The target is adenylyl-sulfate kinase from Bacteria candidate phyla.

Target sequence: MHKKTVIWITGLPGTGKTTLAKKVFSLIRLKVPAVFIDGDAVRKMTGNDLGYSVKDRIKNAYRISRLCKLLSDQGLVVVCATVSLFKEIHTWNRRNMPGLFEVFIDTPAHILHQRDRKKLYTKSKAGKITDLVGIHQSYDVPRDPHLIISNSQEKKNLLKRAQLIVESLRL

Starting nanobody, numbered sequentially along the chain: EVQLVESGGGLVQAGGSLRLSCVASGIDISRHALAWYRQPPGNERDWVATISRTITLEADSVKGRFTVSRDNAKNTLYLQMNSLEPEDTATYYCWDSRHRIWGQGTLVTVSS

A model of the two together, with the target as the first chain:
């Protein structure tokens, strides 16, 4: 209630972060007032004015972080799914959102290619995408996140992973 | 002040077993997500297992061999390690998700 809680679920593209975050949100909204934010929704909300360059991704990441803070400062529990793998963003979040709960989805590259959700890795190999984080752009892994979720295995663990996150919170 | 103190490490032959302990003070572990990590010599720290109130998860590399558990009355987290392999050689660390606090680590050496 007074924790100003932001559950920040981050990982490389195609790691299933939105799917996990939606499951977490579905569990949390049964207990407390909550909202769900993802990076694509923020891009649409701001008029799709940013591209996918590193500079634009950082700018968009700050927009996401500031929106999470704005909402959580008003007592909503915020569940956020985003790539936003930049050290400066991780630092800003930790300094400015005292109720931050940072979750990193750690998925090996070979699993990402095997699953190829949204066809991102196939399109990258065909040259149709030239700005994919993890292939064309470097990224920063969060240092000592509150929780690491290994997503190298079976999707039947989705509920179990979401429940683990919820049980780790102070709600 | 929150503290985590690991113990139970040592030298064991391949195929053997060890039980690691992490005694917590300054927190009630029944209300926290706690984890084991390990750092093999010359390598990065790797996640091993996590436990919350009702959920346990283990890394694929240790699934079926390692079991995380806790004793709430003793405020202690455990890692039961069976069928140990030389690749399990590492310093093992306890981690509290809520406070983002590491223990000092306990060394496990698995010899062939």
């Amino acid at each position: 209630m007074h924790k100003k809680t932001v559950i920040w679920i981050t990982g490389l593209p195609g790691t299933g972060k939105t799917t996990l975050a939606k499951k977490v949100f579905s569990l949390i909204r049964l207990k407390v007032p909550a909202v769900f934010i993802d990076g694509d929704a923020v891009r649409k909300m701001t008029g799709n004015d940013l591209g996918y360059s590193v500079k634009d991704r950082i700018k968009n990441a700050y927009r996401i972080s500031r929106l999470c803070k704005l909402l959580s400062d008003q007592g909503l529990v915020v569940v956020c799914a985003t790539v936003s793998l930049f050290k400066e963003i991780h630092t800003w979040n930790r300094r400015n959102m005292p109720g931050l709960f940072e979750v990193f989805i750690d998925t090996p590259a070979h699993i990402l290619h095997q699953r190829d959700r949204k066809k991102l890795y196939t399109k990258s190999k065909a040259g149709k995408i030239t700005d994919l984080v993890g292939i064309h752009q470097s990224y920063d892994v969060p240092r000592d996140p509150h929780l690491i979720i290994s997503n190298s295995q079976e999707k039947k663990n989705l509920l179990k992973r979401a429940q683990l996150i919820v049980e780790s919170l102070r709600l | 002040e929150v503290q985590l103190v690991e113990s139970g490490g040592g030298l064991v032959q391949a195929g053997g077993s060890l039980r690691l302990s992490c005694v917590a003070s300054g927190i009630d572990i029944s209300r926290h997500a706690l984890a084991w990590y390990r750092q093999p010599p010359g390598n990065e720290r790797d996640w091993v297992a996590t436990i919350s109130r009702t959920i346990t998860l283990e890394a694929d590399s240790v699934k079926g061999r390692f079991t995380v558990s806790r004793d709430n009355a003793k405020n202690t987290l455990y890692l039961q390690m069976n069928s140990l392999e030389p690749e399990d050689t590492a310093t093992y660390y306890c981690w509290d998700s809520r406070h983002r606090i590491w223990g000092q680590g306990t060394l496990v050496t698995v010899s062939s």

All structures and binding effects here are computed estimates, and only experiments could confirm them.

The first mutant carried I55L in the binder's CDR2, where I55 had rested against K160, Q163 and L164 on a target helix. Versus the starting design, it was predicted to be a far weaker binder. No reliable pose emerged. Leucine matches isoleucine in size but branches farther from the backbone, so shape probably mattered more than hydrophobicity alone.

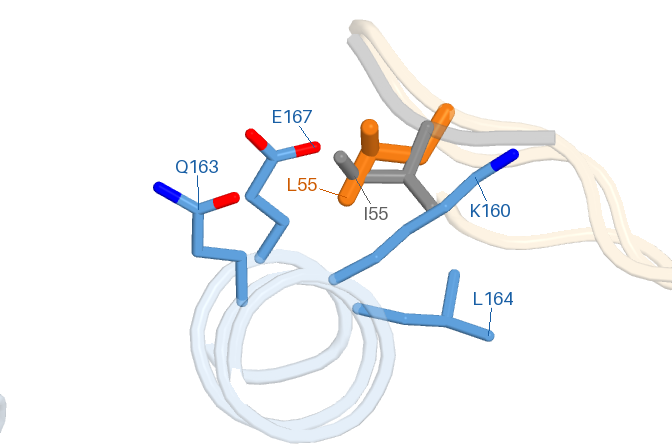
I55L beside target K160, Q163, L164 and E167, with the old side chain in gray, the new one in orange and target residues in blue. The close-ups each come from a single predicted structure, whose polar contacts are dashed; a bond that most other predictions lack is treated as absent in the text.

The next mutant paired I55Q, at the same helix contact, with R100I in CDR3. Binder R100 had hydrogen-bonded to the backbone of target R143 and D144 and lain against H146, near the like charge of R94. The pair severely compromised predicted affinity. The complex could not be modelled with confidence. One substitution made a nonpolar contact polar and the other removed a hydrogen-bonding side chain, so either could have been responsible.

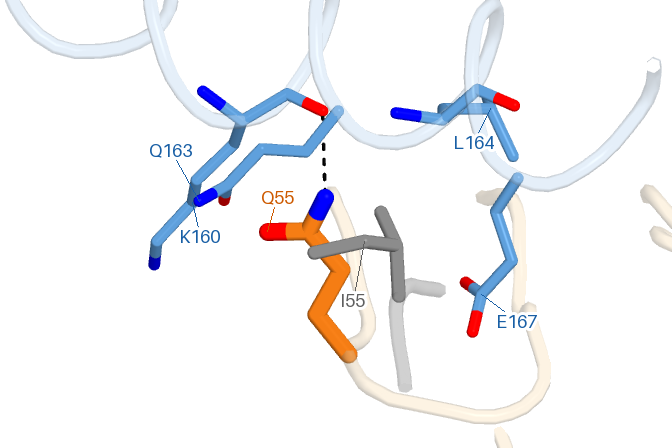
I55Q with target K160, Q163, L164 and E167.

I55V shortened the binder side chain lying on target K160, Q163 and L164. With it in place, the target was predicted to be engaged better than by the starting design, and this mutant became the current lead. V55 still met K160 and Q163, although both it and binder L57 lost contact with L164. The contacts did not explain the gain, but valine may have fitted more easily while keeping isoleucine's branch at the beta carbon.

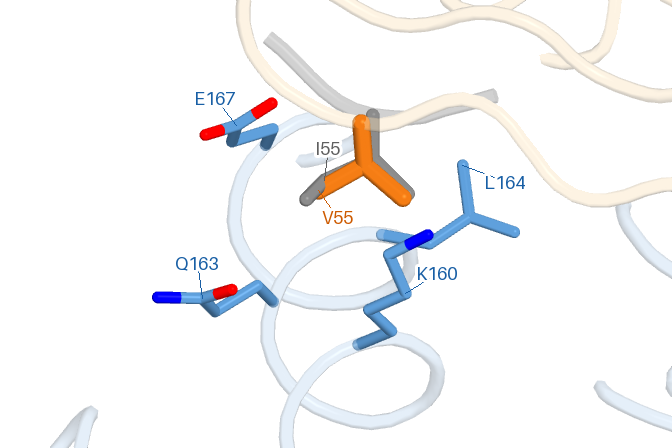
I55V with target K160, Q163, L164 and E167.

V55S replaced the binder valine touching target K160 and Q163. Judged against the current lead, it conferred greatly diminished binding in the prediction. No dependable pose was found. Serine is small, polar and unbranched, and its result was consistent with a need for a nonpolar, beta-branched residue here.

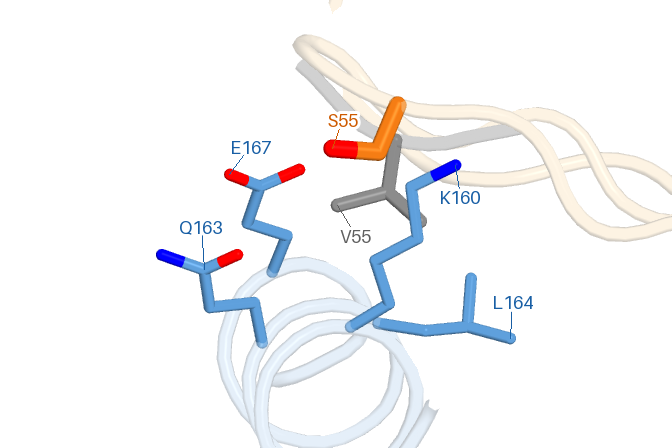
V55S laid onto the earlier design's pose, with target K160, Q163, L164 and E167.

R100K kept the charge of the binder arginine that bonded to the backbone of target R143 and D144 and leaned on H146. Summed up briefly, its predicted binding was much worse. K100 retained the D144 backbone bond and touched D144 and H146, but let go of R143. Binder W95 also lost its contacts with target D144 and H146, and binder W102 its hydrogen bond to D144. In this background, arginine may have helped seat its neighbours on the target loop.

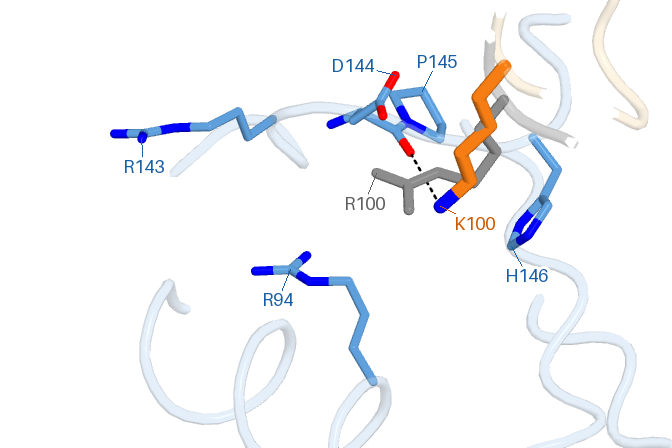
R100K with target R94, R143, D144, P145 and H146.

S97R and R98F came together in CDR3. Binder S97 had hydrogen-bonded to the backbone of target H146, while binder R98 lay against the similarly charged target R170. Versus the current lead, this mutant was probably a much weaker binder. Its placement on the target was uncertain. A long cation at position 97 might have been hard to accommodate, but neither substitution was tested alone.

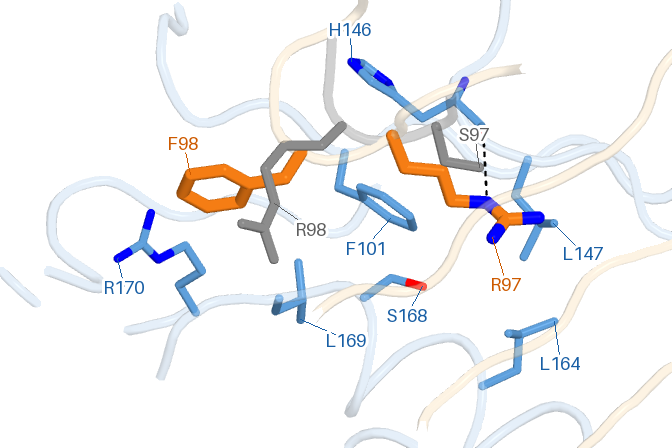
S97R and R98F with target F101, H146, L147, L164, S168, L169 and R170.

Another mutant combined A33S in CDR1, where alanine had touched target S168, with R98N, which removed the binder arginine beside target R170. The pair left predicted affinity about the same, and the lead was retained. S33 hydrogen-bonded to target S168, N98 bonded to that residue's backbone, and binder S52 gained packing on target E167. The new hydrogen bonds may only have repaid the cost of taking polar groups out of water.

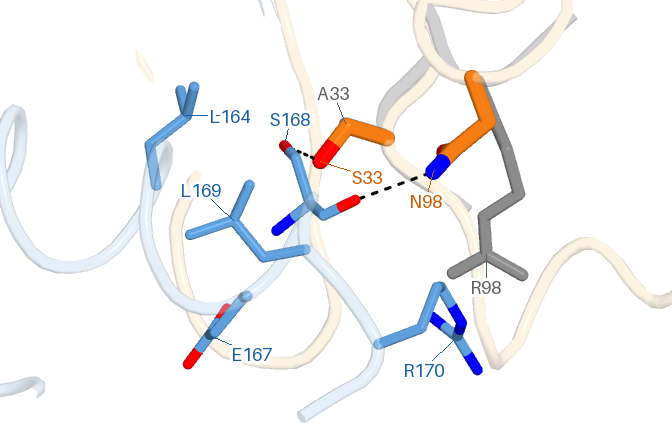
R98N and A33S with target L164, E167, S168, L169 and R170.

S52Y altered a CDR2 serine that hydrogen-bonded to target E167. With tyrosine in place, the target was predicted to be engaged far worse than by the current lead. No convincing pose resulted. Binder R53 and T54 also gripped E167 in the lead, and a large ring probably could not fit into this close network.

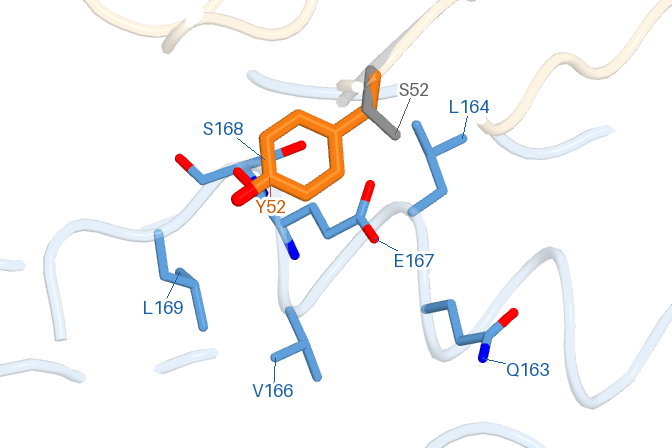
S52Y laid onto the earlier design's pose, with target Q163, L164, V166, E167, S168 and L169.

T56I in CDR2 was joined by R98W in CDR3. Binder T56 had only grazed target K160, and binder R98 still lay against target R170. Judged against the current lead, the pair conferred improved predicted binding, and both were carried forward. I56 remained marginal, whereas W98 spread over target F101, L169 and R170. Binder S97 lost its bond to the target H146 backbone, and binder R31 came near the like charge of target R170. Trading a repelling charge for a broad aromatic contact was the likelier source of the gain, although it was not isolated.

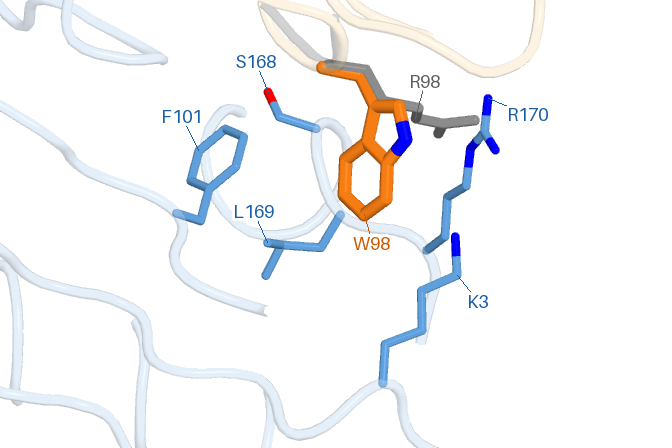
R98W with target K3, F101, S168, L169 and R170.

S97D changed a binder serine that now only brushed target F101, H146 and S168. The short verdict on its predicted binding was much worse. The model gave no trustworthy pose. A carboxylate is costly to bury, and beside target F101 it probably found no adequate partner.

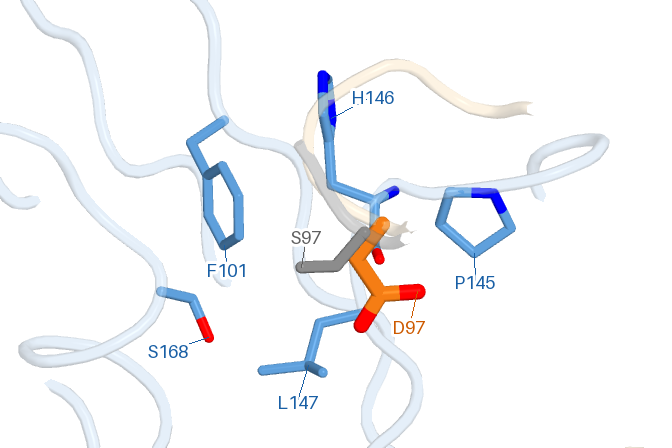
S97D laid onto the earlier design's pose, with target F101, P145, H146, L147 and S168.

H32K and R100W were made together. Binder H32, in CDR1, had scarcely reached target R170, while binder R100 bonded to the target D144 backbone and rested on H146. Versus the current lead, this mutant was expected to bind far more weakly. It yielded no reliable complex. Lysine may have been repelled by target R170, or tryptophan may have fitted the D144 loop poorly, and the two effects could not be separated.

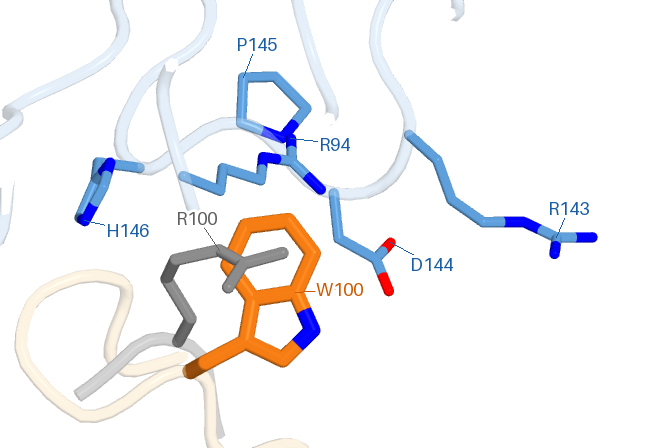
R100W laid onto the earlier design's pose, with target R94, R143, D144, P145 and H146.

S97V returned to the binder serine in slight contact with target F101, H146 and S168. The substitution boosted predicted affinity, and this mutant became the current lead. V97 nestled against target F101, H146 and L147. Binder W47 gained contact with target I148, and binder R31 no longer lay close to target R170. A compact nonpolar group apparently filled a largely hydrophobic site, which also fitted the poor results with aspartate and, less directly, arginine.

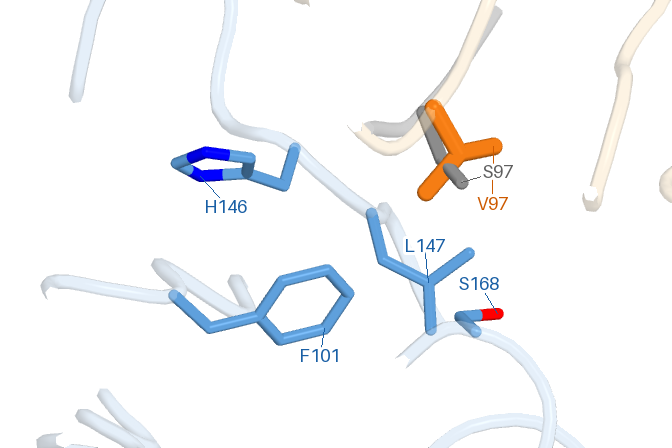
S97V with target F101, H146, L147 and S168.

R100K was then made in this newer background, where binder R100 bonded to the target D144 backbone and touched H146, close to R94. With lysine in place, the target was predicted to be engaged about as well as by the current lead, which was kept. K100 reproduced the arginine's contacts. The R143 bond was already absent, so lysine perhaps had less to lose than before, or V97 and W98 may have steadied CDR3. The effect of a substitution evidently depended on its background.

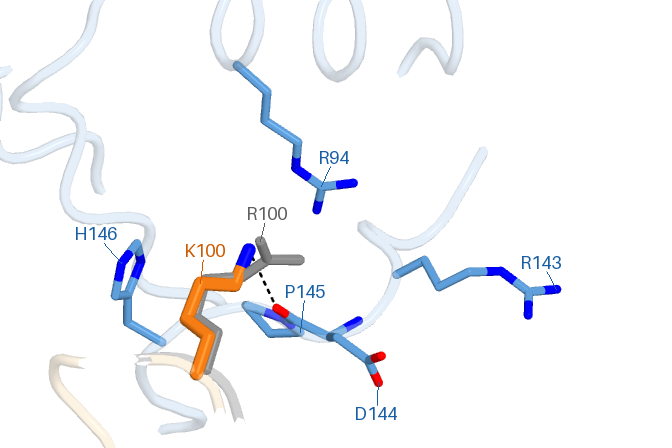
R100K with target R94, R143, D144, P145 and H146.

L57D replaced a CDR2 leucine lying across target K160, R161 and L164. Judged against the current lead, it conferred no clear change in predicted binding and was not adopted. D57 formed salt bridges with target K160 and R161, and binder I56 gained a backbone hydrogen bond to K160. However, position 57 no longer touched target L164, and binder W102 lost its bond to target D144. The electrostatic gains seem to have roughly offset these losses.

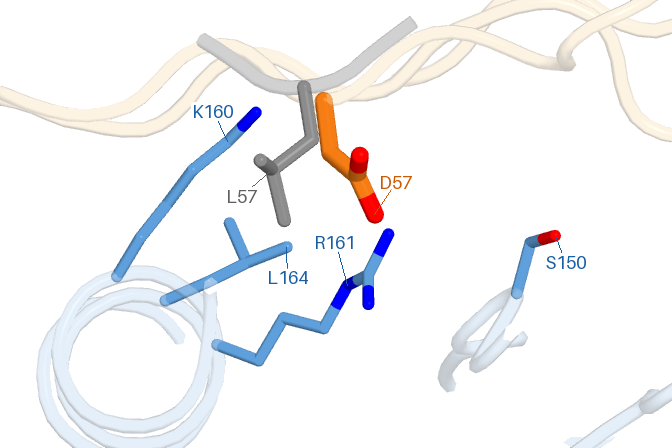
L57D with target S150, K160, R161 and L164.

H32E changed the CDR1 histidine, which by now hydrogen-bonded to target R170 and lay against it. In a word, the predicted effect was neutral, so histidine stayed. E32 made a salt bridge with R170, while binder W47 lost contact with target I148. One favorable polar interaction had probably just replaced another.

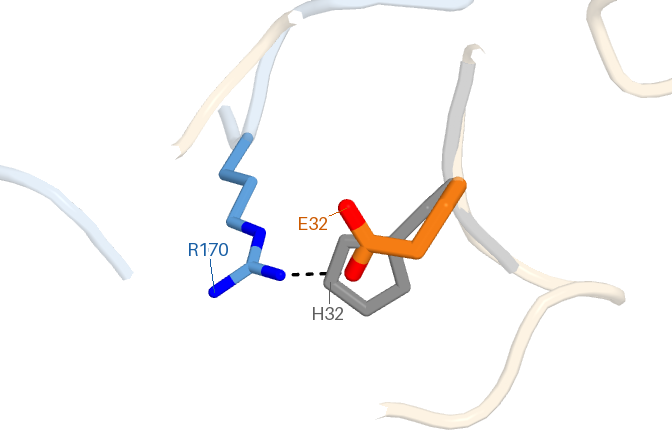
H32E with target R170.

S52D was combined with V55I in CDR2. Binder S52 had hydrogen-bonded to target E167, and binder V55 now lay on target K160, Q163 and L164. Versus the current lead, this mutant was probably a far weaker binder. No credible pose was obtained. Isoleucine had supported a pose in the starting design, so repulsion between the new aspartate and target E167 was the stronger suspect, although the pairing left this unproven.

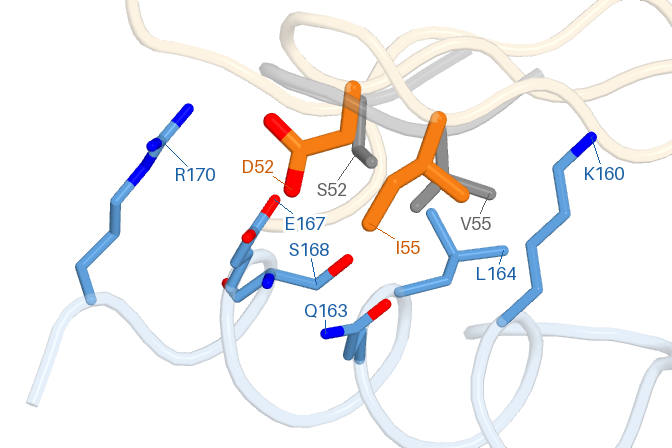
V55I and S52D with target K160, Q163, L164, E167, S168 and R170.

The best design overall carried I55V, T56I, S97V and R98W. It was predicted to bind far better than the start, with a confidently modelled interface.

Final sequence: EVQLVESGGGLVQAGGSLRLSCVASGIDISRHALAWYRQPPGNERDWVATISRTVILEADSVKGRFTVSRDNAKNTLYLQMNSLEPEDTATYYCWDVWHRIWGQGTLVTVSS

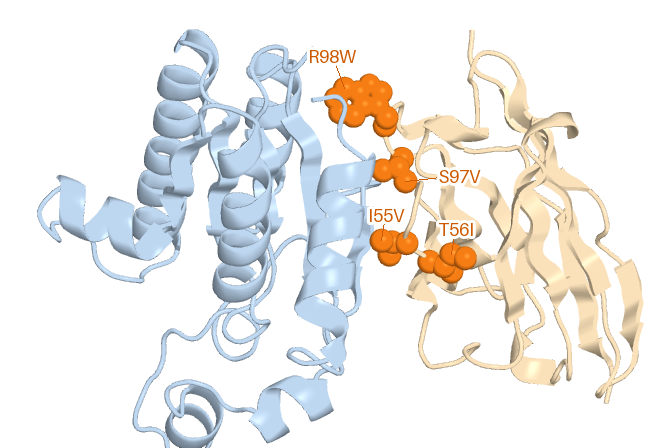
The whole final complex, with the target in pale blue, the binder in pale orange and side chains that differ from the start as orange spheres.

Along the target helix from K160 to S168, the predictions favored a close fit by CDR2. Binder position 55 did best with small, beta-branched valine, and poorly with leucine or serine. Binder S52, R53 and T54 held target E167, and the results argued against bulk, and probably negative charge, at 52. Position 57 accepted either leucine for packing or aspartate for pairing with target K160 and R161.

At target F101, L147 and L169, the predictions favored nonpolar CDR3 side chains: compact valine rather than a charged residue at 97 and, on less direct evidence, tryptophan at 98. Target R170 was served equally by histidine or glutamate at binder position 32. The target's D144 to H146 loop was held by binder W95, R100 and W102, with arginine the safer choice at 100 because lysine matched it in only one background. Framework Y37, W47 and D60 of the binder met target I148, S150 and S152, but were never varied. Overall, the predicted gains came with well-shaped nonpolar side chains, while added hydrogen bonds and salt bridges only broke even.